Scientist: The target is a single-strand binding protein family member from Pucciniales.

Target sequence: MSAPLSRGLSHTVRSSIQRNPIQTISTRNYARLTLIGNLVQDARVIERGGDKEPMVALKVATADPLGREAREAGKEPTSSFHDVLSFNAGLNKYLAEFKKGSLVHVQADVRMQPQEQNDPSNYQPAVVRLTLREINKLRNPKTE

Starting minibinder: SRREVREAVRKVVEQVGPDYVYADEAHTRNFLFMVLAEEGYSSRSINRAIDETKRELEREGKLKFLNQ

In silico complex, binder last:
């Protein structure tokens, strides 16, 4: 099924030696989403069943860009809201203290999970599942 | 079981609060689904449990916040 990758790469080009380390990196498929936005609410800790560690949920808002027509009409930008789950127990102790309004830079793995369709009059769209991989808090919320 | 999944959905809603889960009905199902999928339940059982929990909360008057 899979073709050996190395054949086309290694030999001739040794000369090909432009062959920076990048060319030796094995490739693997993944989907990653990057967000910079503000927490809409305080982080939520969600207990799991059994002896599993809790997860933390973050809801991040990002502003949607306006098209020229909407901007000229004076419309306000809408926001998109992203639910991101973290299962990293060590990081979660830190995340649990994140407050509404915090500005964050998030990297998450993306999974599009299809749903079973059991009612033709009630379409069930695929679920977007975001799993936290990295986060930096860029700014705390303003104290009021 | 069907009851087990419904209780799991209800627990999530109570832990995060109704306004967090139901702040945007277009996204509420997605959030509950992604949390419950991590527990290994099927999509059919999760969606049934979400619907049942929403009806239950509506009867209790607990879904009025942030409904558009």
């Amino acid at each position: 099924m899979s073709a050996p990758l190395s054949r086309g790469l290694s030999h001739t080009v040794r000369s090909s030696i432009q062959r920076n380390p990048i060319q030796t990196i094995s490739t693997r498929n993944y989907a990653r989403l990057t967000l910079i936005g503000n927490l809409v609410q305080d982080a939520r800790v969600i207990e799991r069943g059994g002896d599993k560690e809790p997860m933390v949920a973050l809801k991040v808002a990002t502003a949607d860009p306006l098209g020229r027509e909407a901007r000229e009409a004076g419309k306000e930008p809408t926001s998109s809201f992203h639910d991101v789950l973290s299962f990293n127990a060590g990081l979660n102790k830190y995340l649990a203290e994140f407050k509404k309004g915090s500005l964050v830079h998030v990297q998450a793995d993306v999974r599009m999970q299809p749903q079973e369709q059991n009612d033709p009059s009630n379409y069930q769209p695929a679920v977007v599942r975001l799993t936290l991989r990295e986060i930096n808090k860029l700014r705390n919320p303003k104290t009021e | 079981s069907r009851r087990e999944v419904r209780e799991a959905v209800r627990k999530v809603v109570e832990q995060v609060g109704p306004d967090y889960v139901y702040a945007d009905e277009a996204h509420t199902r997605n959030f509950l689904f992604m949390v419950l999928a991590e527990e290994g339940y099927s999509s059919r059982s999760i969606n049934r449990a979400i619907d049942e929990t929403k009806r239950e909360l509506e009867r209790e008057g607990k879904l009025k916040f942030l409904n558009q």

Colleague: Every structure and change in binding here is predicted, not measured.

Scientist: What does Q15R do to the binder?

Colleague: Gln15, in helix 1, rests against the target's Glu47 and hydrogen-bonds to its backbone. The replacement is predicted to diminish binding sharply. Arginine forms a salt bridge with Glu47, which apparently cannot make up for the lost backbone bond.

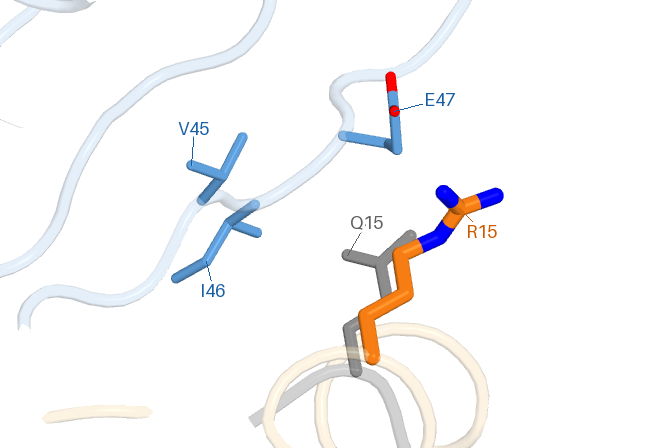
Q15R beside target Val45, Ile46 and Glu47, with the old side chain gray, the new one orange and target residues blue. Each close-up shows one of several predicted models, with close polar atoms joined by dashes; the text goes by what most predictions agree on, which may be fewer bonds.

Scientist: And Q15I, at the same contact with target Glu47?

Colleague: It underperforms badly in silico. Isoleucine only grazes target Val45, and its side chain cannot hydrogen-bond. Binder Val16, Tyr20 and Asn30 also lose contacts, so the damage seems to spread.

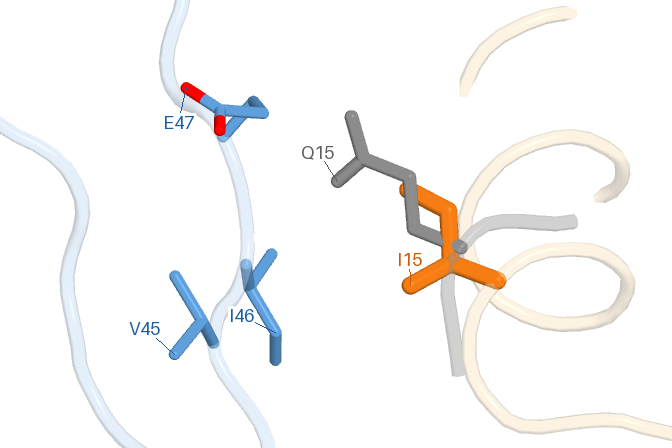
Q15I with target Val45, Ile46 and Glu47.

Scientist: What about F33N, in helix 2?

Colleague: Phe33 lies across the target's Gln113, Gln115 and Val127. This step is predicted to diminish binding. Asparagine keeps only the Val127 contact, probably because it is too small to cover the same surface as the ring.

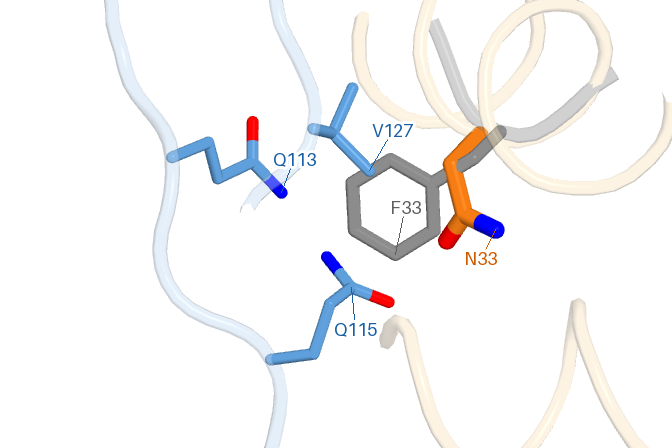
F33N with target Gln113, Gln115 and Val127.

Scientist: Next door, how does M34Q fare?

Colleague: Met34 sits against target Asp83, Leu85 and Arg129. The variant outperforms the start in silico and becomes the working design. Gln34 hydrogen-bonds to the backbone of target Asp83, Val128 and Leu130, and nestles against Val128 and Arg129. Its amide likely satisfies backbone groups on these strands that methionine cannot.

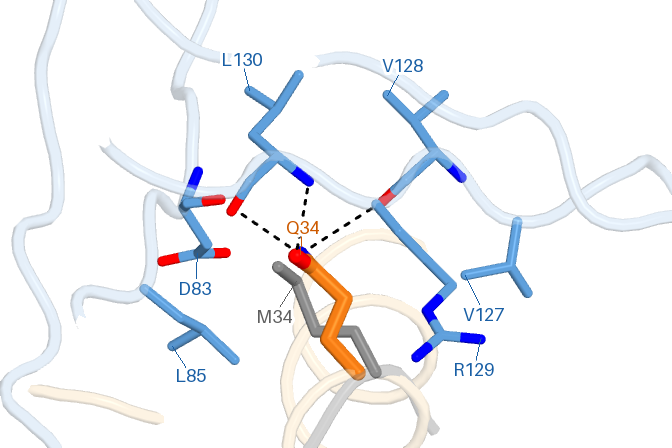
M34Q with target Asp83, Leu85, Val128, Arg129 and Leu130.

Scientist: With Gln34 in place, what does Q15R do?

Colleague: Gln15 still holds the backbone of target Glu47, and replacing it is predicted to diminish binding greatly. Arginine bonds to the backbone of target Val45 instead, which suggests that the particular partner matters.

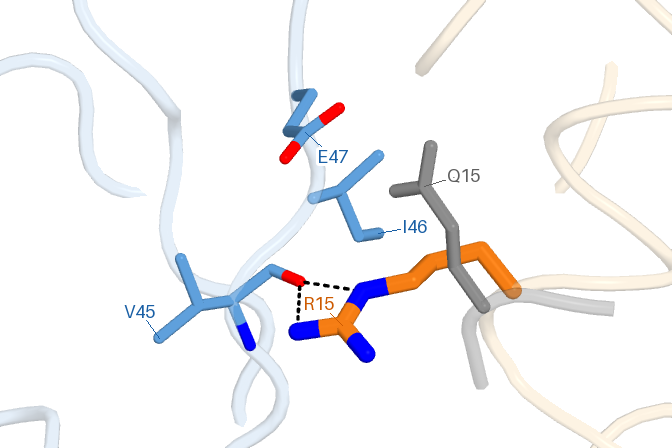
Q15R with target Val45, Ile46 and Glu47.

Scientist: What happens with S43P, in helix 3?

Colleague: Ser43 hydrogen-bonds to target Gln113 in the working design. The replacement underperforms in silico. Proline merely brushes Gln113, and losing the hydroxyl's bond is the likely cost.

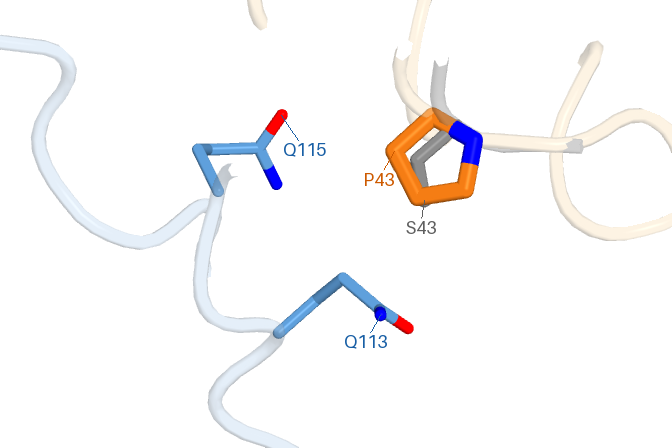
S43P with target Gln113 and Gln115.

Scientist: And K11F, in helix 1?

Colleague: Lys11 has no lasting contact with the target. This step is predicted to diminish binding steeply. The new ring leans on target Glu47, but the contacts do not explain so large a drop.

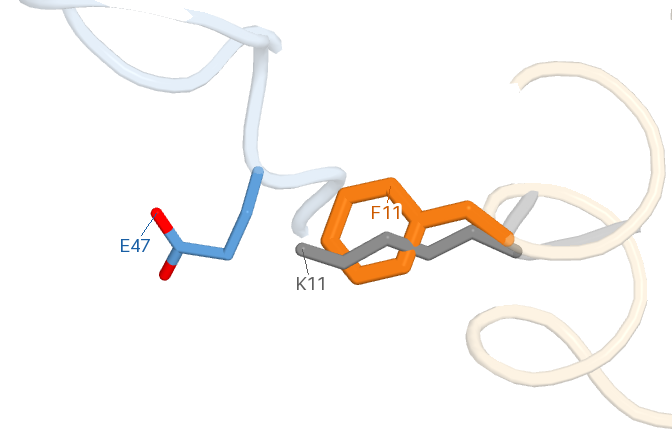
K11F with target Glu47.

Scientist: How about reversing a charge with R44E?

Colleague: The binder's Arg44, in helix 3, forms a salt bridge with target Glu116. Predicted binding is about unchanged, and the working design keeps arginine. Glutamate ends up near the like-charged Glu116, so this pairing with a target loop seems to count for little.

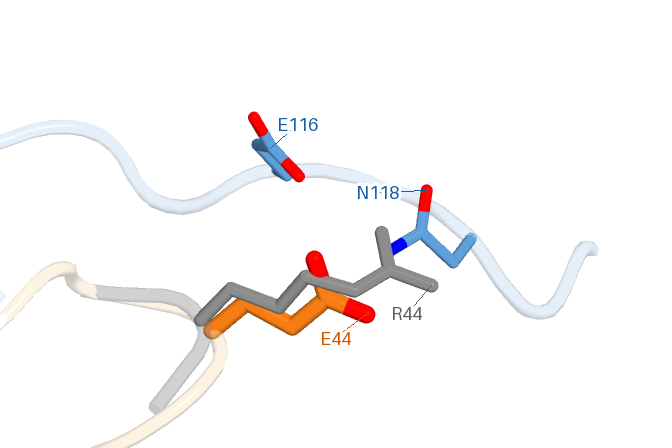
Binder R44E with target Glu116 and Asn118.

Scientist: What does Q34L do?

Colleague: It removes the amide that bonds to the backbone of target Asp83, Val128 and Leu130. In silico, it underperforms by a wide margin. Leucine touches target Val127 and Arg129 and bonds to Arg129 through its own backbone, while binder Asn30 loses its bond to Val128. With methionine also trailing glutamine, this site appears to reward side-chain hydrogen bonds over hydrophobic bulk.

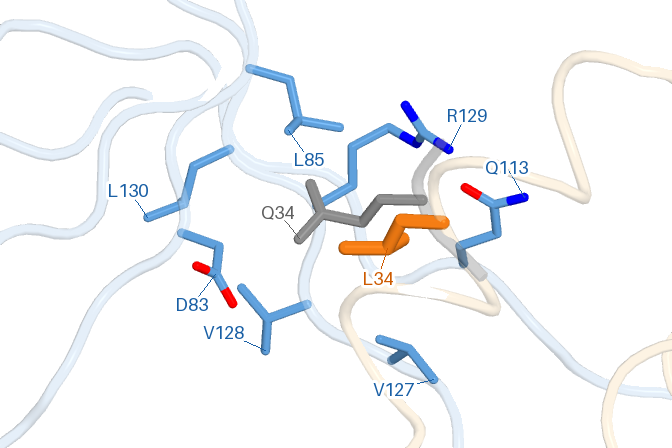
Q34L with target Asp83, Val127, Val128, Arg129 and Leu130.

Scientist: And E38R, further along helix 2?

Colleague: Glu38 rests on target Phe87 and forms a salt bridge with Arg129. The reversal is predicted to diminish binding severely. Arginine keeps the Phe87 contact and hydrogen-bonds to target Thr131, but puts positive charge beside Arg129. Trading attraction for repulsion probably outweighs the new bond.

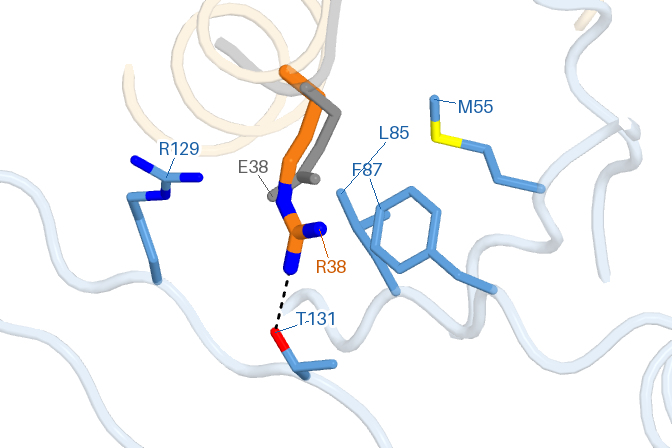
E38R with target Phe87, Arg129 and Thr131.

Scientist: What comes of F31R?

Colleague: Phe31, also in helix 2, fits against target Ile46, Ala57 and Asp83. The variant underperforms heavily in silico. It has no reliably modelled placement, so its contacts are unknown. A charged group plausibly suits this largely hydrophobic patch poorly.

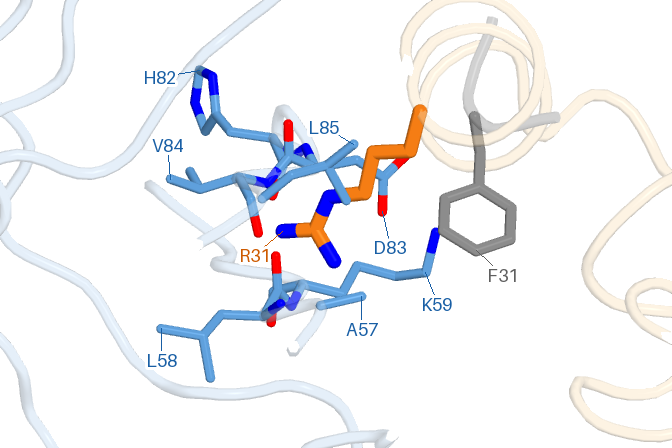
F31R overlaid on the earlier design's pose, with target Ala57, Lys59, Asp83 and Leu85.

Scientist: What if Q15G removes that side chain altogether?

Colleague: Giving up the glutamine that meets target Glu47 is predicted to diminish binding. Glycine makes no persistent target contact, yet costs less than arginine or isoleucine. Perhaps a gap is easier to tolerate than an ill-fitting side chain.

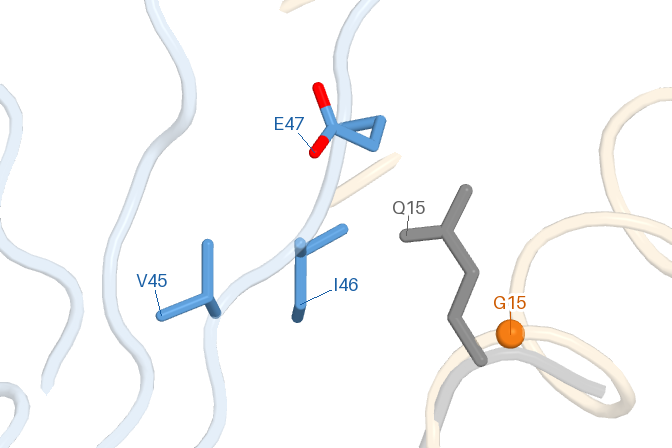
Q15G with target Val45, Ile46 and Glu47.

Scientist: And V16D, at the neighbouring position?

Colleague: Val16 touches the target's Arg44 and Ile46, and its backbone hydrogen-bonds to that arginine. This step underperforms markedly in silico. Aspartate gains a salt bridge to target Arg44, but valine's contacts disappear and binder Asp19 loses its own bridge to that residue. The design seems to sacrifice a hydrophobic fit merely to swap charge partners.

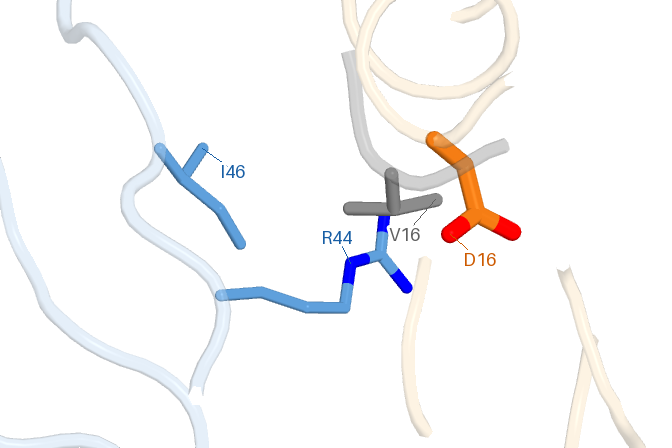
V16D with target Arg44 and Ile46.

Scientist: How does H27F compare?

Colleague: His27, in helix 2, lies against target Phe81. The replacement is predicted to diminish binding. Phenylalanine meets the same ring, so the local contact offers no explanation. Elsewhere, binder Gln34 no longer rests on target Val128 and binder Glu39 loses its bond to target Gly49, which may contribute.

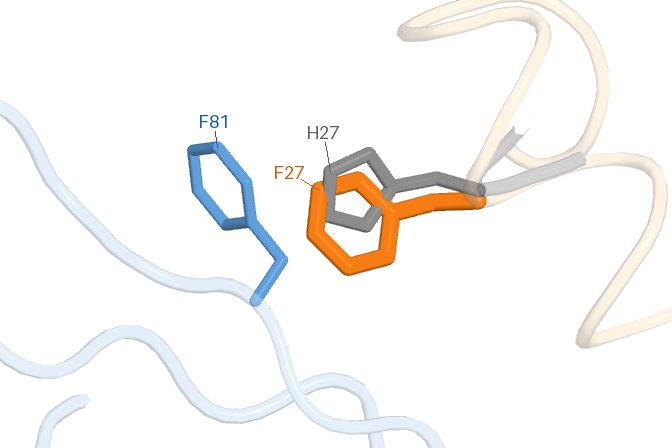
H27F with target Phe81.

Scientist: What about Q15K?

Colleague: Lysine displaces the glutamine bonded to target Glu47, and the variant underperforms drastically in silico. It only skims target Val45 and forms no bridge with Glu47. The missing backbone bond is again a likely cause.

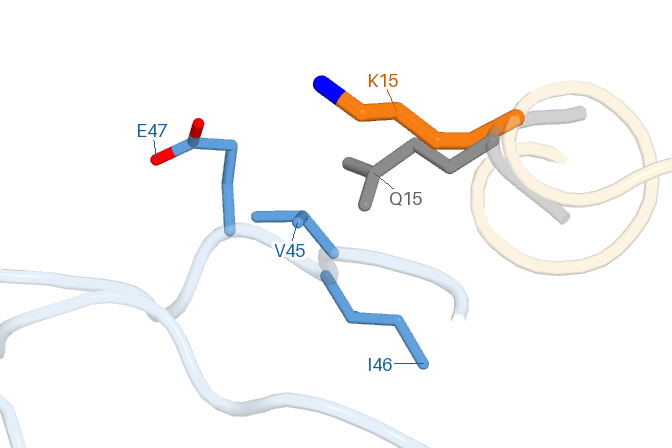
Q15K with target Val45, Ile46 and Glu47.

Scientist: And A23P, in the loop before helix 2?

Colleague: Ala23 has no stable contact with the target. The replacement is predicted to boost binding and joins M34Q in the working design. Proline settles against target Phe81, and binder Glu38 gains contact with target Met55. Proline's ring probably suits the aromatic surface, and it may also stiffen the loop.

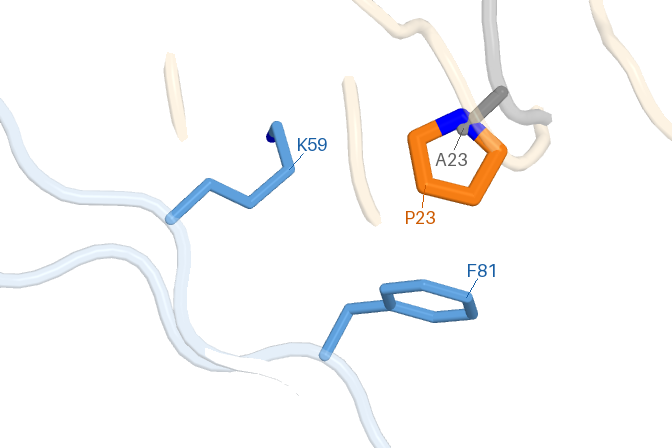
A23P with target Lys59 and Phe81.

Scientist: On that background, what does Q15R do?

Colleague: Gln15 retains its hold on target Glu47 going into this step. The replacement is predicted to diminish binding sharply. Arginine again bonds to the backbone of target Val45, apparently a poor substitute.

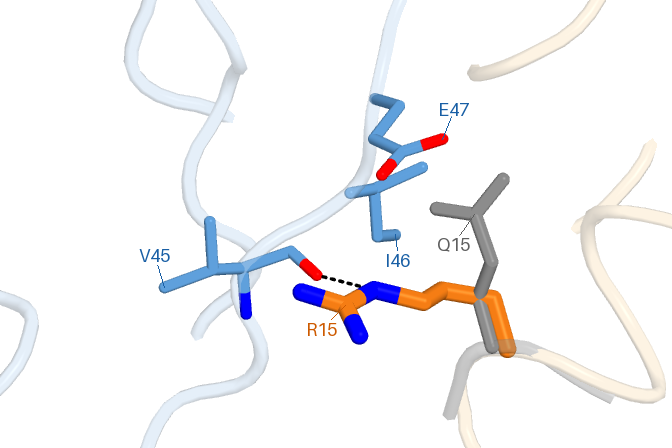
Q15R with target Val45, Ile46 and Glu47.

Scientist: Which design is best overall?

Colleague: A23P/M34Q, which far outperforms the start in silico and has a confidently predicted interface.

Its sequence: SRREVREAVRKVVEQVGPDYVYPDEAHTRNFLFQVLAEEGYSSRSINRAIDETKRELEREGKLKFLNQ

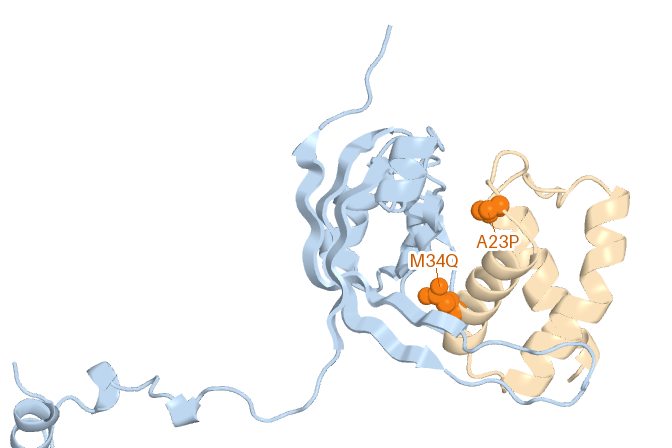
The final complex, with the target pale blue, the binder pale orange and the A23P/M34Q side chains as orange spheres.

Scientist: So what does this target want from a binder?

Colleague: The predictions favor glutamines that reach its backbone: binder Gln15 for target Glu47, and binder Gln34 for target Asp83, Val128 and Leu130. Around them, they favor nonpolar side chains, with binder Val16 and Phe31 on target Ile46, Phe33 across target Gln113, Gln115 and Val127, and Pro23 on target Phe81. Binder position 38 prefers an acid facing target Arg129, position 43 serine over proline, and position 27 histidine over phenylalanine.

They argue against charged replacements at binder positions 15, 16 and 31, a positive charge at 38, hydrophobic substitutes for either glutamine, and phenylalanine at 11. In these models, a new salt bridge does not repay the loss of a backbone hydrogen bond and the close fit around it.